# Substitutions in a nanobody against a RelE/ParE family toxin

The binder covers a surface where a strand of the target runs beside two helices, with arginine and lysine side chains bordering a hydrophobic patch. The target is a type II toxin-antitoxin system RelE/ParE family toxin from an unclassified Sphingomonas, and the binder is a nanobody (VHH) of 125 residues. All structures and outcomes here come from computation, not experiment.

Target sequence: MRKLRLSAVASADLRDIRQHSKTIFGAKVALDYMNGFRSVFGLLRERPLAGTVEEGLGQEVRKFSYRSHAVYYRFEDDVIDVIRILHHAQNARAQIGARQ

Starting binder sequence: QVQLQESGGGLVQAGGSLRLSCAASGHTSSINIMGWFRQAPGKEREFVGAIALFFGSTSYADSVKDRFTISRDNAKNTVYLEMNNLKPEDTAVYYCAASEPYFDDDGRPEDYDYWGQGTQVTVSS

Backbone model:
């Protein structure tokens, strides 16, 4: 099975999403939302090319949308590196920059 | 900025059980994974098991699968290693480790940011 890792920044993104969801919708809704991210990570391990190529974000960056957020990742050497997890309203170019 | 403290090590007879604890203190909200490694004399530090704090999912080395269980106490920032059916080959110094970044594999020692001082587990035949 392919390996999936989150960068330190992507891990922080996920923590922030969990906390905001708990604050706004409560713990049960937040748990369900976070379990959906775990399912997305499983899907990306099985289908690493499932995300769309985002040419404006640097080399080989892909985007996979899940509800109000998108998972930005790279796939190289049988490893999925999650770069950021951003709300659709956020400016991905500003948050990720020109990552080669 | 995160301090890990193991406890619960000691001498136990083969076939017995032992429970290790790892208490995390400091900036613990930044930790996403807590794991256990062990090092026997003359060997490299090897992975025992880990828990992804975020999801609650656990993973184990094949050599301890079905004998060891990792759990956590959310209220105490404490992770436990329940070791059952212990064998002499389980004798080692056991280390608690923690990682700020999340990863969904076992990880290597270099993937963990914080380490405890270790606790000795000795299994007599």
């Amino acid at each position: 099975m392919r390996k999936l890792r989150l960068s330190a920044v992507a891990s922080a993104d996920l923590r922030d999403i969990r906390q905001h969801s708990k604050t706004i919708f409560g713990a049960k809704v937040a748990l369900d939302y976070m379990n959906g991210f775990r399912s997305v990570f499983g899907l990306l391990r099985e289908r690493p090319l499932a995300g769309t190529v985002e040419e404006g974000l640097g080399q080989e960056v892909r985007k996979f949308s899940y509800r109000s957020h998108a998972v930005y990742y790279r796939f190289e050497d049988d490893v999925i590196d999650v770069i950021r997890i951003l709300h659709h309203a956020q400016n991905a170019r500003a948050q990720i920059g020109a990552r080669q | 900025q995160v301090q890990l403290q193991e406890s619960g090590g000691g001498l136990v007879q083969a076939g017995g059980s032992l429970r290790l604890s790892c208490a995390a203190s400091g900036h613990t909200s930044s930790i996403n994974i807590m794991g256990w490694f062990r090092q026997a004399p003359g060997k490299e530090r090897e992975f025992v098991g880990a828990i992804a704090l975020f999801f609650g999912s656990t993973s184990y080395a094949d050599s301890v699968k079905d004998r060891f269980t990792i759990s956590r106490d959310n209220a105490k920032n404490t992770v436990y290693l329940e070791m059952n059916n212990l064998k002499p080959e389980d004798t080692a110094v056991y280390y608690c480790a923690a990682s700020e970044p999340y990863f969904d594999d076992d990880g290597r020692p270099e993937d963990y940011d914080y380490w405890g001082q270790g606790t000795q587990v000795t299994v007599s035949s």

Numbering is sequential along each chain. Initially, the binder's CDR3 loop follows the target strand from Lys3 to Leu6, CDR2 rests on the helices, and CDR1 reaches target Arg15. Each mutant is compared with the parent sequence, the best design so far, which changes only where stated.

## Glutamine in place of Glu100

Problem: Does glutamine in place of Glu100 push the binder's predicted affinity up or down?

Solution: Down. Glu100 only grazes target Ser11 and Arg15, yet the mutant cannot be placed reliably on the target. The lost negative charge may suit this basic surface even without a salt bridge.

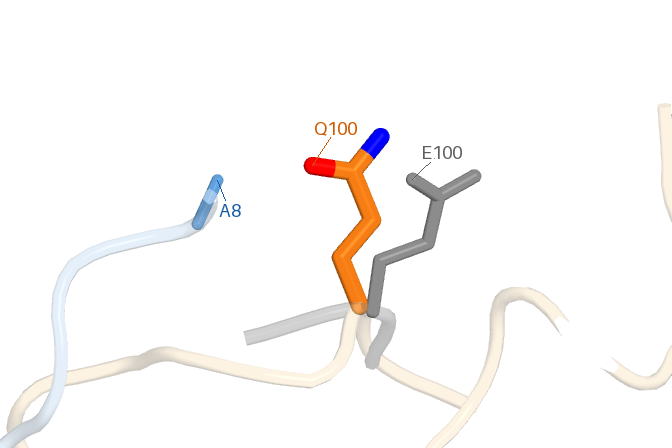
Glutamine (orange) in place of Glu100 (gray), overlaid on the parent's pose, with target Ala8 in blue. In every panel, a dashed line is a polar contact in that particular model; the text follows the consensus of the predictions, so the two can differ.

## Tyrosine in place of Phe103

Problem: Should I expect tyrosine in place of Phe103 to boost binding?

Solution: No, expect a decline. Phe103 lies against target Arg5, and adding a hydroxyl leaves the binding geometry uncertain. The site may not accommodate a polar group at the ring's tip.

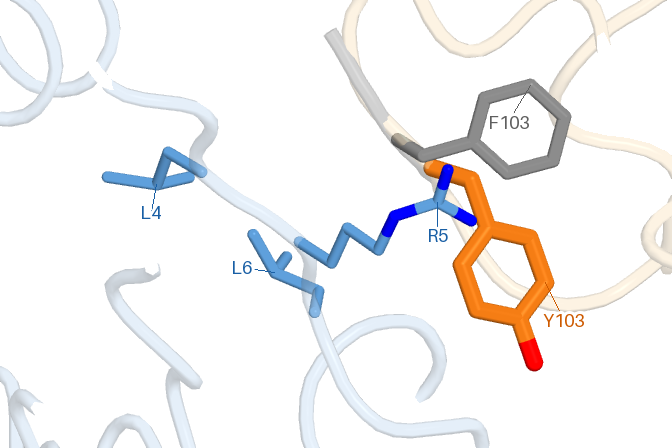
Tyrosine in place of Phe103, overlaid on the parent's pose, with target Leu4, Arg5 and Leu6.

## Aspartate in place of Phe55, glutamate in place of Phe103

Problem: True or false: with aspartate in place of Phe55 and glutamate in place of Phe103, predicted binding is less tight.

Solution: True, it is predicted to be less tight. Phe55 rests on target Arg38 and Phe103 on target Arg5, whereas the mutant yields no dependable complex. Acids apparently cannot replace that packing, though this mutant does not separate their effects.

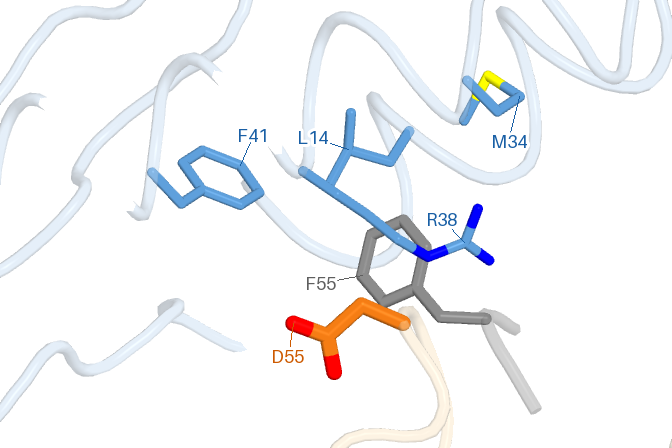
Aspartate in place of Phe55, with target Leu14, Met34, Arg38 and Phe41.

## Arginine in place of Pro101

Problem: Is the mutant with arginine in place of Pro101 a stronger or weaker predicted binder than the parent sequence?

Solution: Far stronger in the model, and it becomes the parent sequence. Both residues contact target Ala8. Binder Tyr102 gains packing against target Phe41, while binder Asp105 loses its salt bridge to target Lys3. These shifts hardly explain so large a gain; perhaps removing proline lets the loop settle better.

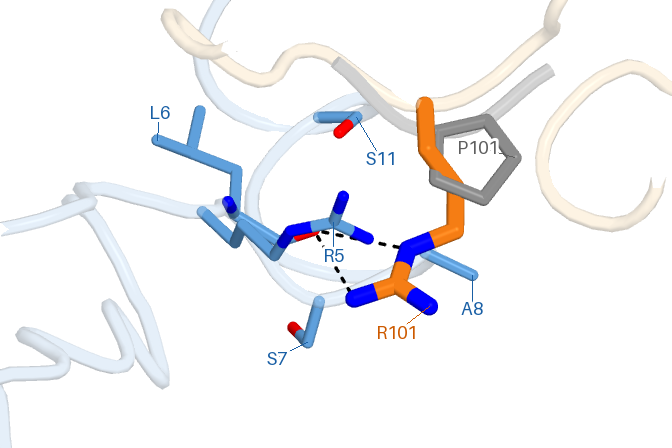
Arginine in place of Pro101, with target Ser7, Ala8 and Ser11.

## Arginine in place of Tyr102, glutamate in place of Asp105

Problem: Do arginine in place of Tyr102 and glutamate in place of Asp105 push predicted affinity up or down?

Solution: Sharply down. Tyr102 pairs its backbone with target Leu6, hydrogen-bonds to target Ser11, and packs against target Leu6 and Phe41. Asp105 forms a salt bridge with target Arg5. The mutant has no trustworthy placement. Arginine may suit these hydrophobic neighbors poorly, but either substitution could be responsible.

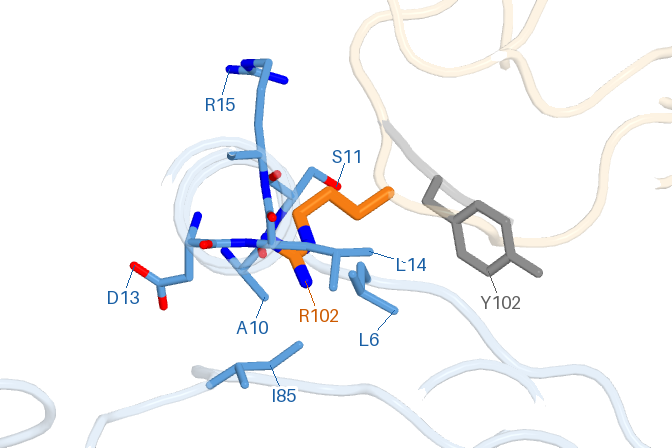
Arginine in place of Tyr102, overlaid on the parent's pose, with target Leu6, Ser11 and Leu14.

## Glutamate in place of Phe103

Problem: Should I expect glutamate in place of Phe103, on its own, to boost binding?

Solution: No, expect a steep decline. An acid might seem a natural partner for target Arg5, but no convincing complex emerges. Arginine also offers a flat, extended surface for packing, which phenylalanine probably exploits.

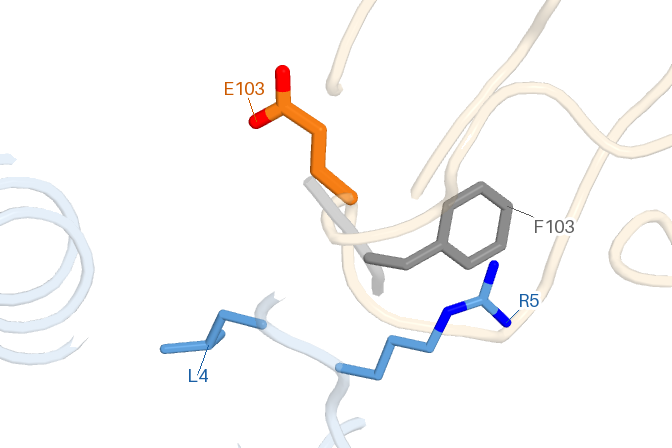
Glutamate in place of Phe103, overlaid on the parent's pose, with target Leu4 and Arg5.

## Asparagine in place of Arg108

Problem: True or false: with asparagine in place of Arg108, predicted binding is less tight.

Solution: False; predicted binding is roughly equal. Neither residue keeps a consistent contact with the target. Binder Asp105 recovers its salt bridge to target Lys3, without evident benefit.

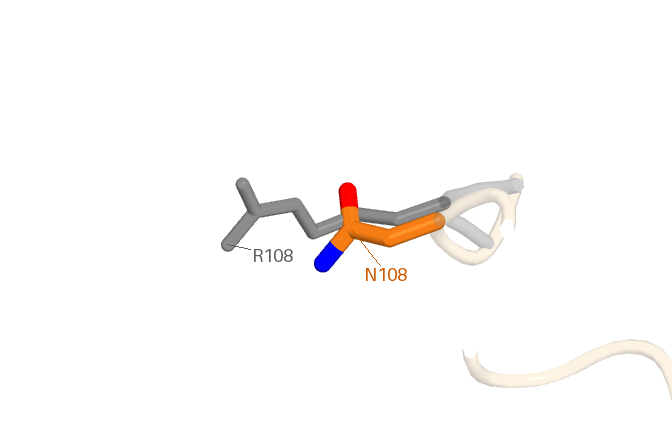
Asparagine in place of Arg108, with no target residue near enough to draw.

## Leucine in place of Phe54

Problem: Does leucine in place of Phe54 make a stronger or weaker predicted binder?

Solution: Neither, it is about on par with the parent sequence. Leucine keeps the packing against target Leu14 and Arg15 and trades target Arg18 for Met34, while binder Asp105 regains its bridge to target Lys3. An aromatic ring seems dispensable here.

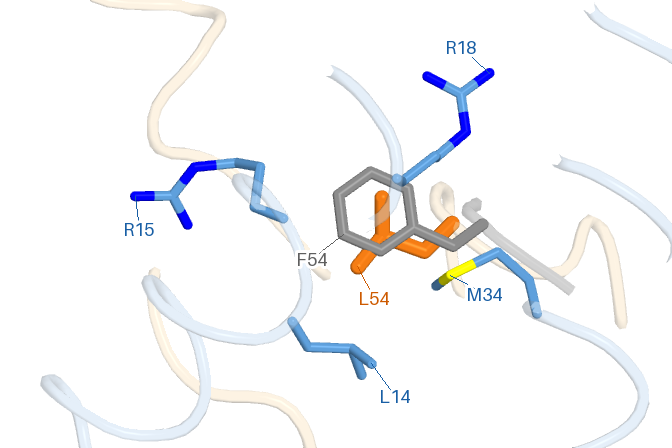
Leucine in place of Phe54, with target Leu14, Arg15, Arg18 and Met34.

## Glutamine in place of Asn32, leucine in place of Phe55

Problem: In your opinion, do glutamine in place of Asn32 and leucine in place of Phe55 push predicted affinity up or down?

Solution: Down. Gln32 hydrogen-bonds to the backbone of target Ser11, which Asn32 only brushes. Leu55 still contacts target Met34 and Phe41 but exchanges packing against target Arg38 for a backbone hydrogen bond. Binder Ser30 loses its bond to target Arg15. The new bonds apparently do not offset the losses, and neither substitution can be blamed alone.

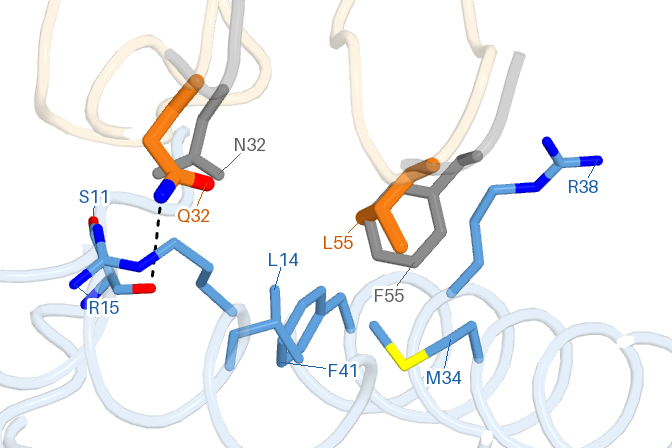
Glutamine in place of Asn32 and leucine in place of Phe55, with target Ser11, Met34, Arg38 and Phe41.

## Valine in place of Asn32, phenylalanine in place of Leu53

Problem: Should I expect valine in place of Asn32 and phenylalanine in place of Leu53 to boost binding?

Solution: Yes, a boost is predicted, and both enter the parent sequence. Before and after, position 32 skims target Ser11 and Arg15, and position 53 has no lasting contact. Binder Phe54 gains target Met34, while binder Ser30 loses target Arg15 and binder Tyr102 loses target Phe41. The benefit may be indirect and cannot be assigned to either substitution.

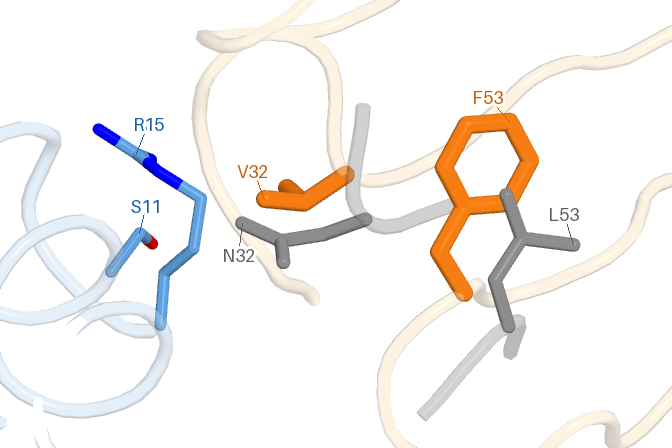
Valine in place of Asn32 and phenylalanine in place of Leu53, with target Ser11 and Arg15.

## Histidine in place of Phe103

Problem: True or false: with histidine in place of Phe103, predicted binding is less tight.

Solution: True, by a wide margin. The parent's ring packs against target Arg5, but the mutant has no well-defined binding mode. Together with tyrosine and glutamate, histidine suggests that this position favors a nonpolar ring.

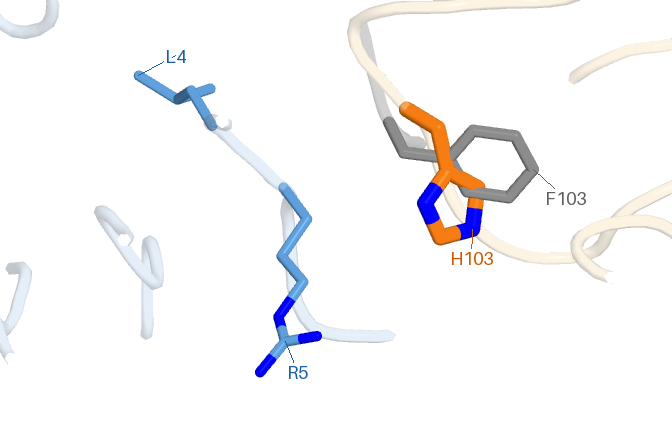
Histidine in place of Phe103, with target Leu4 and Arg5.

## Serine in place of Asp105

Problem: Does serine in place of Asp105 make a stronger or weaker predicted binder?

Solution: Weaker. Asp105 rests against target Lys3 and forms a salt bridge with target Arg5, whereas serine scarcely reaches that lysine. Binder Asp111 also loses its bridge to target Arg5, so reduced charge pairing is the likely cause.

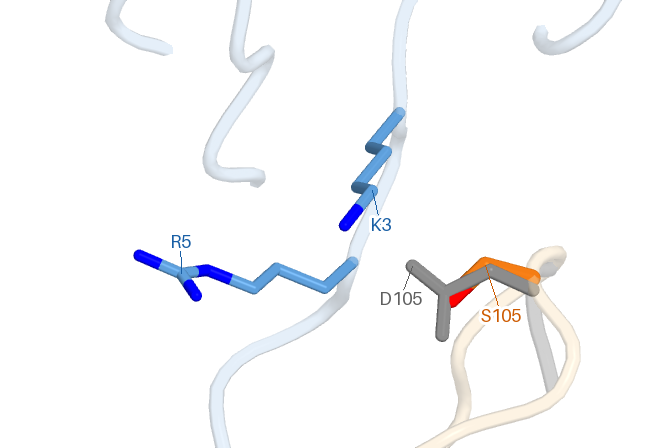
Serine in place of Asp105, with target Lys3 and Arg5.

## Methionine in place of Phe54

Problem: Does methionine in place of Phe54 push predicted affinity up or down?

Solution: Far down. Methionine retains target Leu14, Arg15 and Met34 but loses target Ser11, and binder Arg108 approaches the similarly charged target Lys3. The contacts do not fully explain the drop. Since leucine is tolerated in an earlier parent, methionine's flexible, unbranched shape may matter.

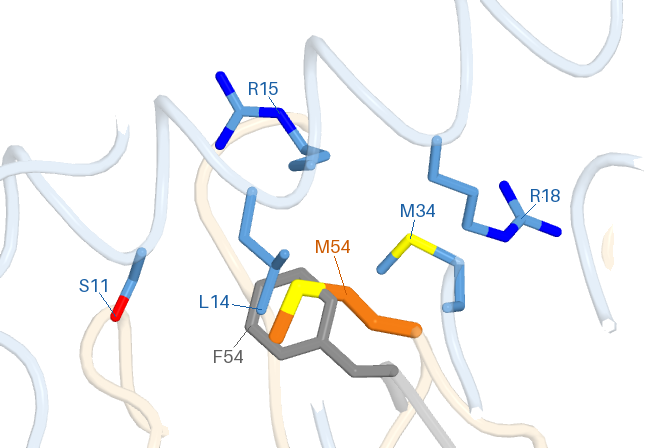
Methionine in place of Phe54, with target Ser11, Leu14, Arg15 and Met34.

## Threonine in place of Asp111

Problem: Should I expect threonine in place of Asp111 to boost binding?

Solution: No, expect a large decline. The salt bridge to target Arg5 disappears, threonine finds no regular partner, and binder Arg108 moves near target Lys3. The aspartate probably helps balance this cluster of positive charges.

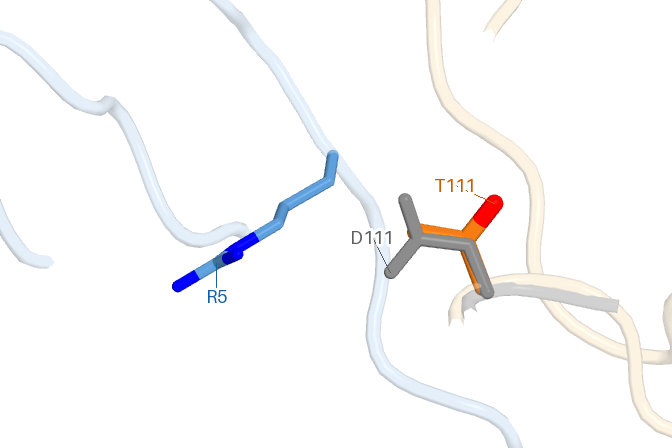
Threonine in place of Asp111, with target Arg5.

## Threonine in place of Arg101

Problem: True or false: with threonine in place of Arg101, predicted binding is less tight.

Solution: True, modelled binding weakens. Arg101 lies against target Ser7 and Ala8, which the shorter threonine touches only lightly. This suggests that arginine contributes through its reach, beyond simply replacing proline.

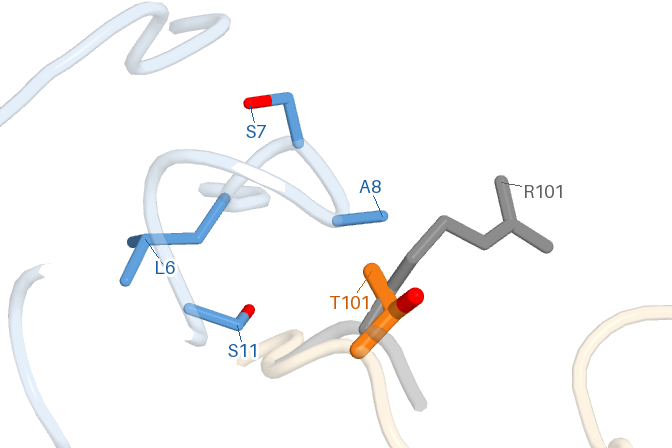
Threonine in place of Arg101, with target Leu6, Ser7, Ala8 and Ser11.

## Tryptophan in place of Phe55

Problem: Does tryptophan in place of Phe55 make a stronger or weaker predicted binder?

Solution: Stronger, and this mutant becomes the parent sequence. Tryptophan keeps the packing against target Arg38 and Phe41, extends it to target Met34 and Phe37, and hydrogen-bonds to that methionine's backbone. The larger ring probably fills the patch better, and its NH supplies a donor that phenylalanine lacks.

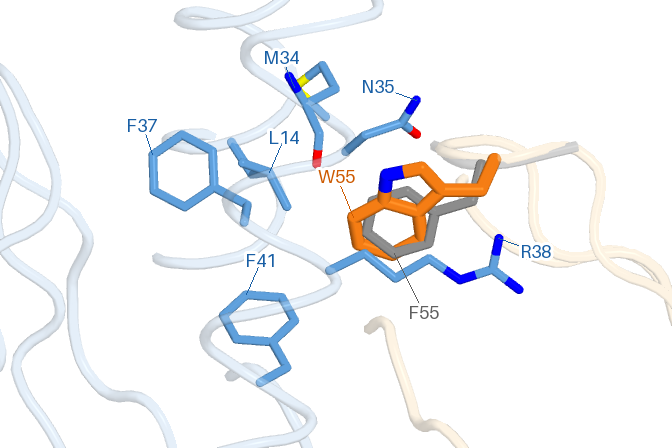
Tryptophan in place of Phe55, with target Met34, Phe37, Arg38 and Phe41.

## Arginine in place of Ser29

Problem: In your opinion, does arginine in place of Ser29 push predicted affinity up or down?

Solution: Neither direction, it seems. Both residues hydrogen-bond to target Arg15 through their backbone, which may explain why the side chain matters little.

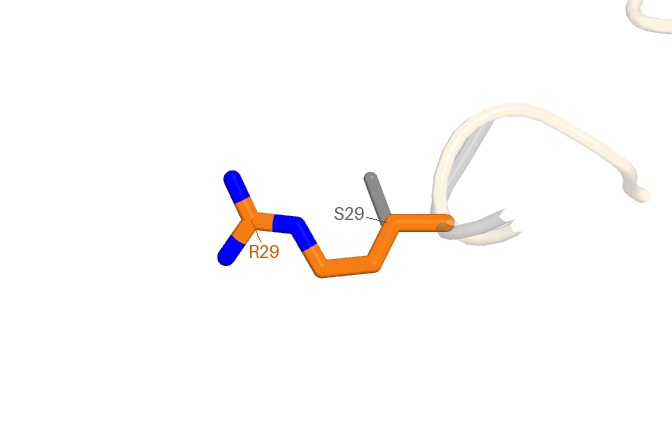
Arginine in place of Ser29, with no target residue near enough to draw.

## Glutamine in place of Phe54

Problem: Should I expect glutamine in place of Phe54 to boost binding?

Solution: No, expect a steep decline. Phe54 nestles against target Leu14, Arg15 and Met34, while the mutant cannot be positioned with confidence. A polar amide probably suits this largely hydrophobic contact poorly.

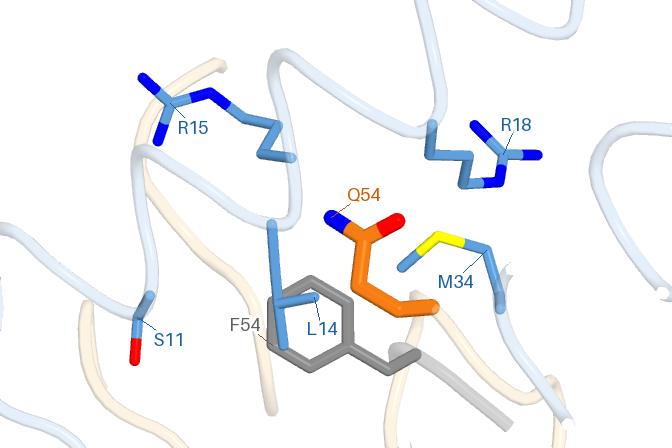
Glutamine in place of Phe54, with target Leu14, Arg15 and Met34.

## What this target wants from a binder

The best design carries valine in place of Asn32, phenylalanine in place of Leu53, tryptophan in place of Phe55 and arginine in place of Pro101. It is predicted to bind far better than the starting sequence, with a confidently modelled interface.

Final binder sequence: QVQLQESGGGLVQAGGSLRLSCAASGHTSSIVIMGWFRQAPGKEREFVGAIAFFWGSTSYADSVKDRFTISRDNAKNTVYLEMNNLKPEDTAVYYCAASERYFDDDGRPEDYDYWGQGTQVTVSS

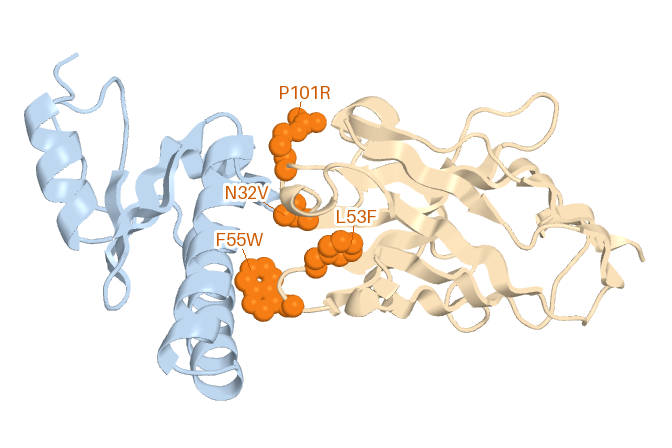
The final complex, with the target pale blue, the binder pale orange and the substituted side chains as orange spheres.

Along the target strand, the predictions favor a CDR3 whose Tyr102 and Asp104 pair backbones with target Leu6 and Leu4, with Asp104 also forming a salt bridge to target Arg45. They favor a long arginine at binder position 101, phenylalanine at 103, and aspartates at 105 and 111 facing the strand's positive charges.

On the helices, they favor phenylalanine or perhaps leucine at binder position 54, and tryptophan at 55. Binder Val32 and Phe53 are supported only as a pair; in the final model, the valine packs against target Ser11 and the phenylalanine's backbone hydrogen-bonds to target Arg18. Binder positions 29 and 108 each tolerate the one substitution tried.

The predictions argue against neutralizing binder Glu100, Asp105 or Asp111, putting methionine or glutamine at 54, or adding polarity at 103. Although the target surface is basic, they favor keeping the rings that lie against its arginines over exchanging them for acids.